Client: What is the starting design, and how does it sit on its target?

The target is methionine tRNA cytidine acetyltransferase from Salmonella enterica I, possibly just one domain: MLATATGEPQPEQAAILSRLREMPPGVATVIAPRGRGKSALAGQFISRMAGTAIVTAPAKTATDILAAFAGERFCFMAPDALLASGARADWLVVDEAAAIPAPLLLQLVSRFPRILLTTTVQGYEGTGRGFFT

The starting nanobody, numbered sequentially along its chain: QVQLVESGGGLVQAGGSLRLSCAASGFTDIIARMGWYRQAPGKEREFVAAIGWIGGNPYYADSVKGRFTISRDNAKNTVYLQMNSLKPEDTAVYYCAVDMLDFNNPLEIKDYWGQGTQVTVSS

Backbone model:
């Protein structure tokens, strides 16, 4: 399991990308303030990784930065379409994961071997502690 | 408190079979997936197999595909690993692991580990 502390990423992006490439099945979460490159990092990972990835998010427009960095490897599916289709990939990347309802996130985490969640601590305005039930 | 109880390890000759079991108890969060990892002497722990608790297909390390089968019994909160055609290089301590989702803090996926069960494959 990999987690990044809040604030600016102090480990170089190359170190984070290397850890993700070596990660066994599991869930990694990247937490950074809005505008600090978490979506760019996720896109860079997709562009360089072995295997396949699917990107999901609360809305496709939330992934514009990620898509720009992922390039031709960018493959988006809305969360409900993803679950209904039975699609498979080596990685699932969930952008803006804090906006995904917990029951839906559970189904997503259950279905993919490797999952990357991106989210902001400062960007989830004033909830501090989210309740999803 | 969360407990993972592994069983089924032992000594077996090459070509033989073993079945590992792991039962989870004492949890209040939701199981998302369960799986098996192993660690041979002098090596880093490596992934063996995992299965999602709600749906999805099992997934395996390349070194065990076709020989090992993971399955689950949701009613018993138990995961199994059927290990066939065992080789000396399968010798390791096998650890059960579970990833759990806490609906109050779902982005912090929690993982828990068993104490491990020894599998020894003699040539």
């Amino acid at each position: 399991m990999l987690a990044t502390a809040t604030g600016e990423p102090q480990p170089e992006q190359a170190a984070i990308l290397s850890r993700l490439r070596e990660m066994p099945p599991g869930v990694a979460t990247v937490i950074a303030p809005r505008g600090r490159g978490k979506s760019a990092l996720a896109g860079q990972f997709i562009s360089r990784m072995a295997g396949t990835a699917i990107v999901t998010a609360p809305a496709k427009t939330a992934t514009d930065i990620l898509a720009a960095f992922a390039g031709e490897r960018f493959c988006f599916m809305a969360p409900d379409a993803l679950l209904a289709s039975g699609a498979r990939a080596d990685w699932l990347v969930v952008d803006e994961a804090a906006a995904i309802p917990a029951p839906l996130l559970l189904q997503l985490v259950s279905r993919f071997p490797r999952i990357l969640l991106t989210t902001t601590v400062q960007g989830y305005e004033g909830t501090g502690r989210g309740f999803f039930t | 408190q969360v407990q993972l109880v592994e069983s089924g390890g032992g000594l077996v000759q090459a070509g033989g079979s073993l079945r590992l079991s792991c039962a989870a108890s004492g949890f209040t969060d939701i199981i998302a997936r369960m799986g098996w990892y192993r660690q041979a002497p002098g090596k880093e722990r490596e992934f063996v197999a995992a299965i999602g608790w709600i749906g999805g297909n099992p997934y395996y390390a390349d070194s065990v595909k076709g020989r090992f089968t993971i399955s689950r019994d949701n009613a018993k909160n138990t995961v199994y690993l059927q290990m066939n055609s065992l080789k000396p290089e399968d010798t390791a301590v096998y650890y059960c692991a579970v990833d759990m989702l806490d609906f109050n803090n779902p982005l912090e996926i929690k993982d828990y580990w068993g104490q491990g069960t020894q599998v020894t494959v003699s040539s």

Consultant: All structures and binding effects here are model predictions, not experimental findings. The nanobody's CDR1 and CDR2 meet the target helix bearing Leu106 and Ser110, while framework Tyr37 and Phe47 rest against the target's Pro24–Pro25 loop. CDR3 reaches target Ala97, Ala102 and Val27. This design is the first template, the best so far against which replacements are judged.

Client: Give me a call on p.Arg33Leu with p.Phe103Val: keep, cut or indifferent?

Consultant: Cut; predicted binding worsens sharply, and no reliable pose emerges. In the template, Arg33 of CDR1 hydrogen-bonds to the target backbone at Val109, Phe112 and Pro113, which a leucine side chain cannot do. CDR3's Phe103 lies against target Ala102, Pro103 and Leu106, so either replacement could be responsible.

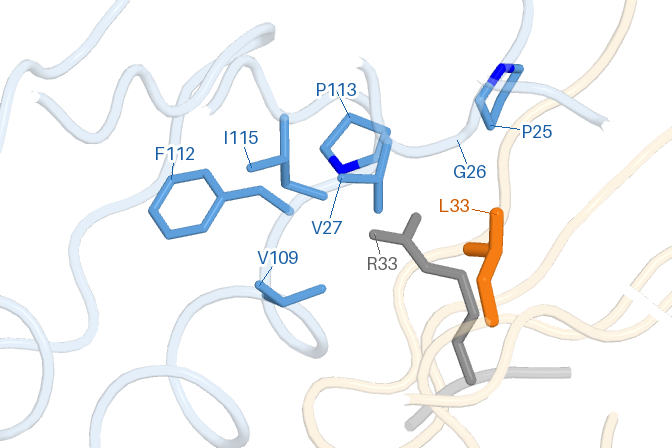
The p.Arg33Leu site near target Val109, Phe112 and Pro113, with the old side chain gray, the new one orange and target residues blue. Throughout, dashed lines are the polar contacts of just the one model drawn; some don't hold up in repeat predictions, and the text doesn't count them.

Client: Does the design with p.Gly56Gln and p.Ile109Leu bind less or more avidly than the template?

Consultant: Far less avidly, the model predicts, and it finds no convincing placement. Gly56 in CDR2 only grazes target Arg111, while Ile109 in CDR3 rests on target Val27. Losing glycine's flexibility or isoleucine's shape might matter; the pair cannot tell us which.

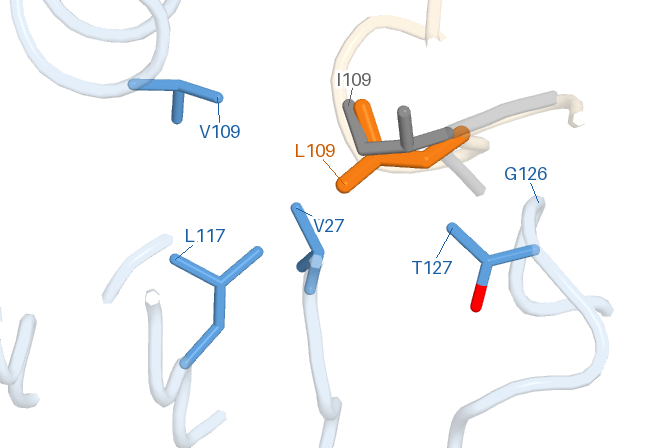
The p.Ile109Leu site with target Val27, Leu117 and Thr127.

Client: What is the expected effect of p.Asn57Tyr with p.Asn104Leu?

Consultant: Essentially none is expected. CDR2's position 57 trades contact with target Arg88 for Arg111, while CDR3's position 104 makes no lasting contact either way. Binder residues 53 to 55 lose their backbone hydrogen bonds to target Ser110, which the new packing may offset.

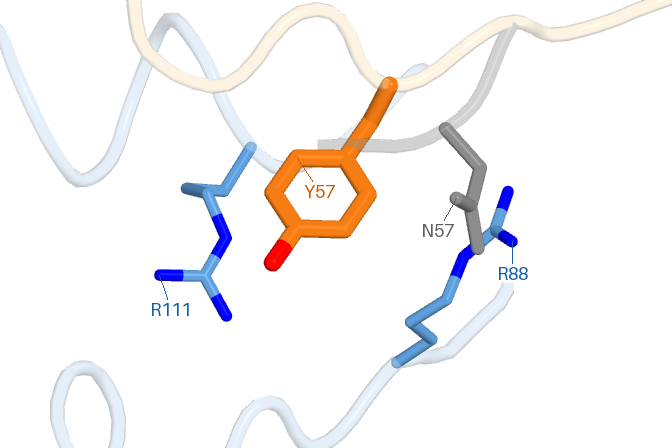
The p.Asn57Tyr site with target Arg88 and Arg111.

Client: Keep or cut p.Tyr59His with p.Pro106Phe?

Consultant: Cut; computed binding falls steeply, leaving no trustworthy pose. The template's Tyr59, in CDR2, lies against target Pro25 and Pro113, and its Pro106, in CDR3, meets target Ala102. Histidine offers less surface, and phenylalanine trades a rigid ring for bulk. Either could hurt.

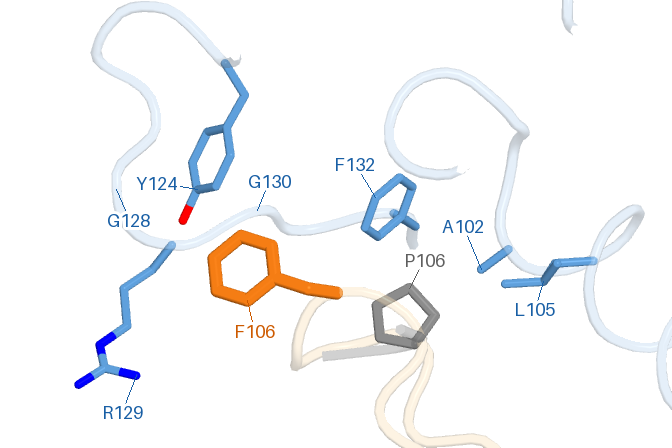
The p.Pro106Phe variant laid onto the earlier pose, near target Ala102, Leu105 and Tyr124.

Client: Is the p.Gly52Thr design a less or more avid binder?

Consultant: More avid, by prediction, so it becomes the template. CDR2's Gly52 hardly reaches target Ser110, whereas threonine packs against target Arg111 and Phe112, plausibly filling vacant space. The pose shifts: binder Ala50 gains target Pro25, and binder Ile54 gains target Arg111. Some hydrogen bonds to target Ser110 and Pro113 are lost.

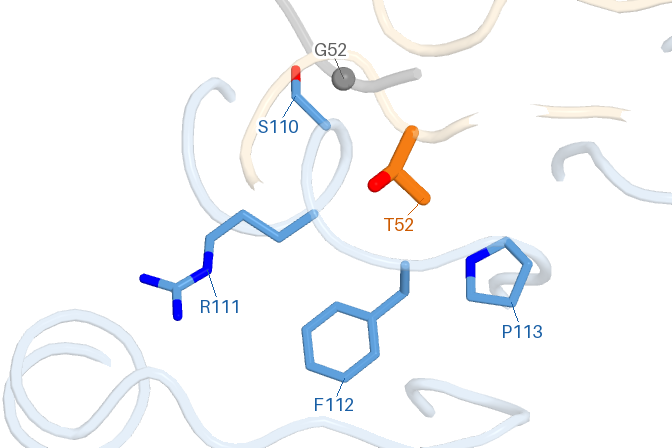
The p.Gly52Thr site with target Ser110, Arg111 and Phe112.

Client: What should I expect from p.Ile54Ser with p.Asn57Ser?

Consultant: Little change in predicted binding. Binder Ser54 loses target Gln107 but retains the hydrogen bond to target Ser110, which joins the backbones and needs no particular side chain. Binder Ser57 gives up asparagine's hydrogen bond to target Arg88, suggesting that bond is dispensable.

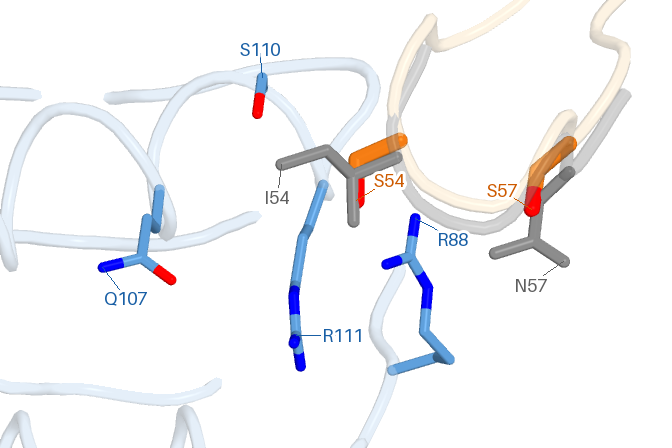
The p.Ile54Ser and p.Asn57Ser sites with target Arg88, Gln107 and Ser110.

Client: Your call on p.Arg33Phe?

Consultant: Cut; modelled binding is much worse, with no dependable pose. The template's arginine hydrogen-bonds to the backbone of target Val109 and Phe112 and rests on Pro113. Phenylalanine has no side-chain donor, and since this replacement comes alone, the loss traces to position 33.

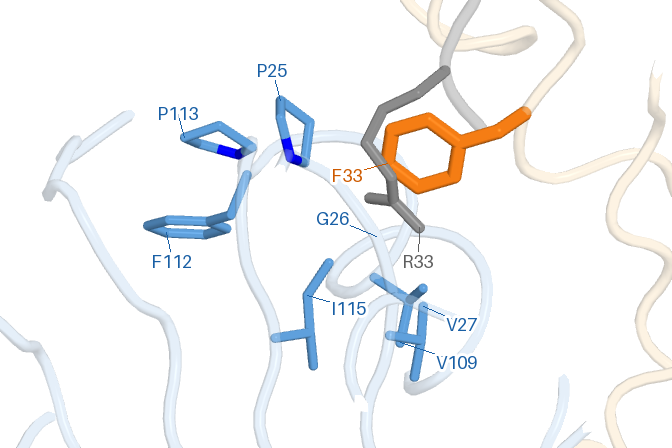
The p.Arg33Phe site with target Val109, Phe112 and Pro113.

Client: Less or more avid with p.Asn57Val and p.Pro106Tyr?

Consultant: Much less avid in the prediction, which cannot settle on a pose. Valine cannot form binder Asn57's hydrogen bond to target Arg88, and tyrosine displaces a proline nestled against target Ala102, Leu105 and Leu106. I suspect the latter, since position 57 tolerates other replacements, but neither is isolated.

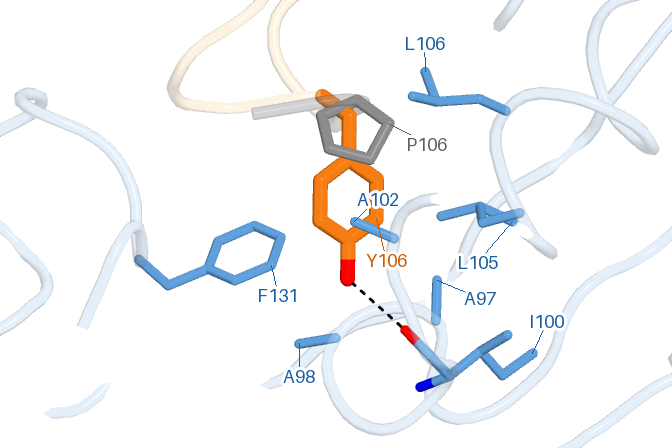
The p.Pro106Tyr site with target Ala102, Leu105 and Leu106.

Client: What effect is expected of p.Ile109Thr?

Consultant: It is expected to diminish binding. The binder's isoleucine touches target Val27 and Thr127, while threonine keeps only Val27; binder Ile54 also loses target Gln107. A smaller, more polar side chain probably covers this patch less well.

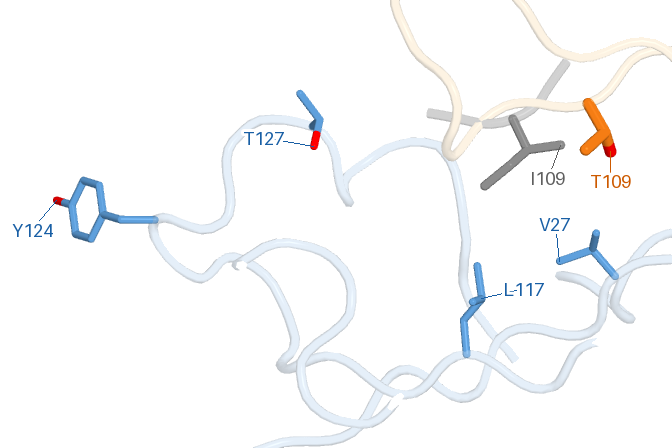
The p.Ile109Thr site with target Val27 and Thr127.

Client: Keep or cut p.Arg33Trp with p.Ala50Tyr?

Consultant: Cut; predicted binding drops heavily, and the placement is unresolved. Tryptophan is unlikely to reproduce binder Arg33's bonds to the target backbone. Tyrosine may also crowd target Pro25, where CDR2's small Ala50 sits.

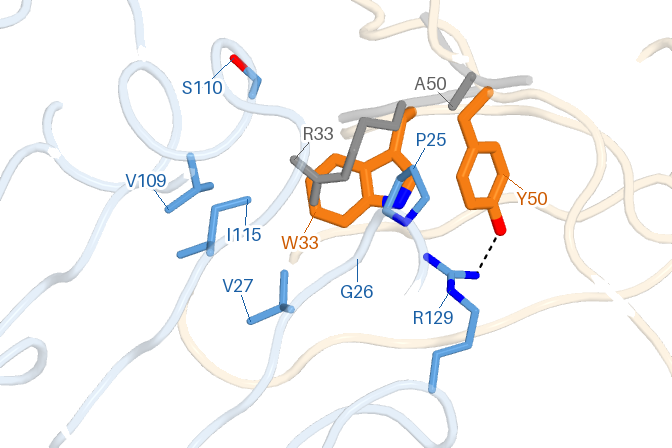
The p.Arg33Trp and p.Ala50Tyr sites with target Pro25, Val27 and Val109.

Client: How avidly does the p.Glu108Phe design bind beside the template?

Consultant: About equally, as modelled. CDR3's Glu108 just brushes target Tyr124, whereas phenylalanine spreads over target Gly123, Tyr124 and Glu125. Binder Ile54 meanwhile loses target Gln107. The added contact brings no clear predicted gain.

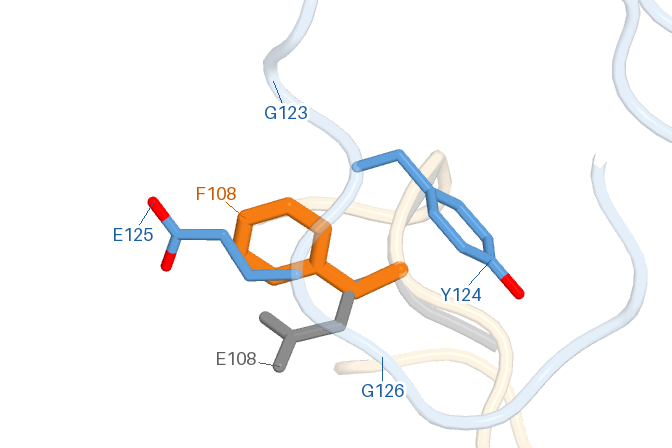
The p.Glu108Phe site with target Gly123, Tyr124 and Glu125.

Client: And the expected effect of p.Leu101Phe?

Consultant: No appreciable effect is expected. CDR3's Leu101 touches target Leu106 and Val109, and phenylalanine adds Ala102 and Leu105. Binder Phe103 gains packing too, but binder Ala32, Arg33 and Pro106 each lose some, so the changes may cancel.

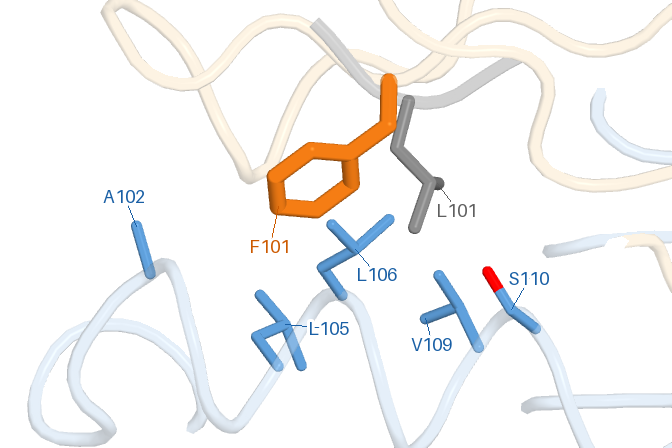
The p.Leu101Phe site with target Ala102, Leu105, Leu106 and Val109.

Client: Your call on p.Leu101Thr with p.Phe103Val?

Consultant: Keep; predicted binding improves, and this becomes the template. Binder Thr101 retains target Val109 but releases Leu106, which binder position 103 only skims before and after. Binder Asn105 and Leu107 now reach target Tyr124, and binder Arg33 reaches target Pro25. Smaller side chains may let CDR3 settle better, though neither replacement earns the credit alone.

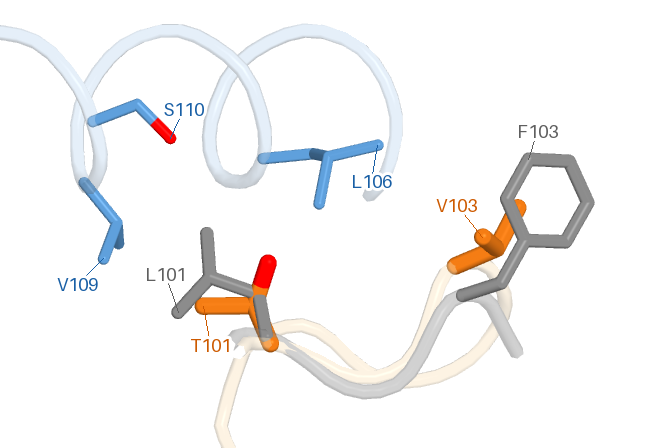
The p.Leu101Thr and p.Phe103Val sites with target Leu106 and Val109.

Client: Less or more avid with p.Pro106Leu?

Consultant: Far less avid, by prediction. The new leucine still meets target Ala102 and Leu106 but loses Leu105, and binder Thr101 slides from target Val109 to Leu106. Such modest changes hardly explain the drop. Proline may fix the loop's shape, which would also fit the phenylalanine and tyrosine designs.

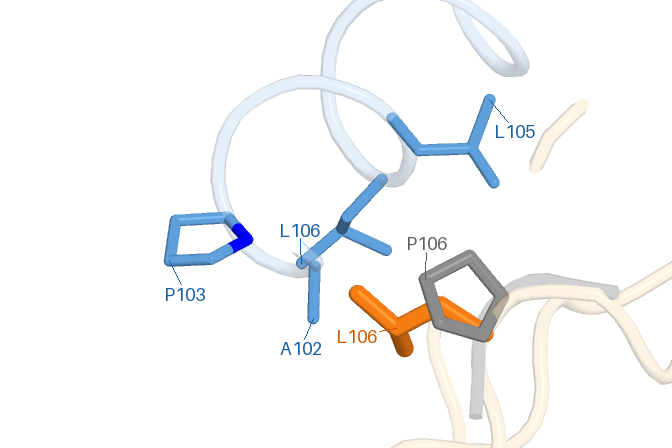
The p.Pro106Leu site with target Ala102, Leu105 and Leu106.

Client: What do you expect from p.Arg33Phe on this template?

Consultant: It is expected to diminish binding greatly, again without a credible pose. Binder Arg33 here lies along target Pro25, Gly26 and Pro113 while bonding to the backbone of Val109 and Phe112. An aromatic ring apparently cannot stand in for that long, hydrogen-bonding side chain.

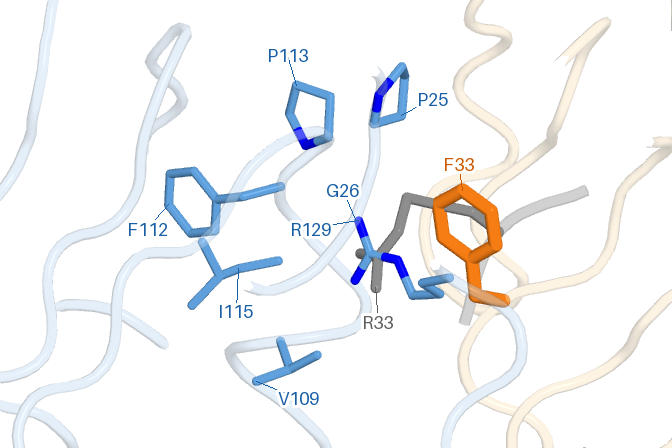
The p.Arg33Phe site with target Pro25, Gly26, Val109 and Phe112.

Client: Keep or cut p.Asp99Asn?

Consultant: Cut; computed binding worsens. CDR3's Asp99 forms a salt bridge with target Arg129, whereas neutral asparagine merely grazes target Val27. Binder Arg33 also loses target Pro113. The side chains are similar in size, so charge is probably what counts.

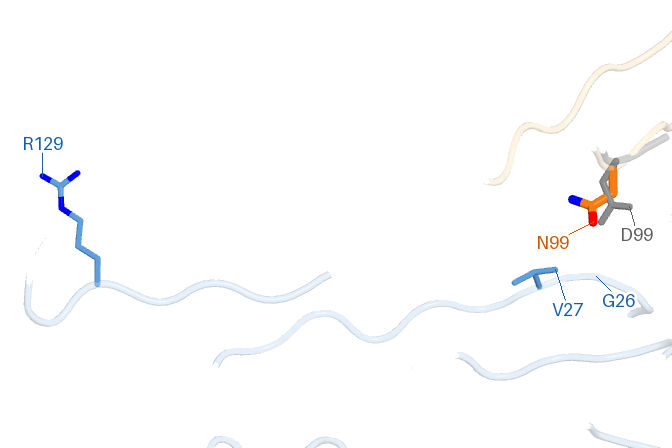
The p.Asp99Asn site with target Val27 and Arg129.

Client: Which design comes out best?

Consultant: The one carrying p.Gly52Thr, p.Leu101Thr and p.Phe103Val. Its predicted binding is far better than the starting design's, with moderate confidence in the interface.

Its sequence is: QVQLVESGGGLVQAGGSLRLSCAASGFTDIIARMGWYRQAPGKEREFVAAITWIGGNPYYADSVKGRFTISRDNAKNTVYLQMNSLKPEDTAVYYCAVDMTDVNNPLEIKDYWGQGTQVTVSS

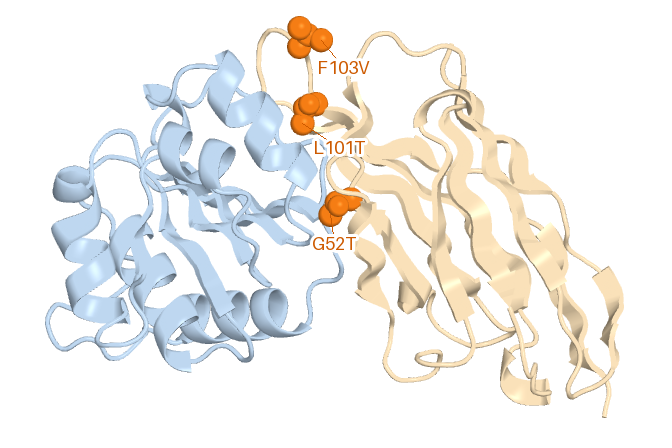
The final complex, with the target pale blue, the binder pale orange and side chains that differ from the start as orange spheres.

Client: So what does this target want from a binder?

Consultant: The predictions favor arginine at binder position 33, bonding to the target backbone at Val109 and Phe112, and proline at 106, against the target's Ala102–Leu106 helix. They favor threonine over glycine at 52, beside target Arg111 and Phe112, hydrophobic isoleucine at 109 on target Val27, and a negative charge at 99 facing target Arg129. Smaller side chains at binder 101 and 103 are favored as a pair.

Binder positions 54, 57, 104 and 108 look more tolerant, and extra aromatic contact at 101 or 108 brings no predicted benefit. The models argue against hydrophobic substitutes for the binder's Arg33, bulkier residues in place of its Pro106, threonine at 109 and neutralizing Asp99.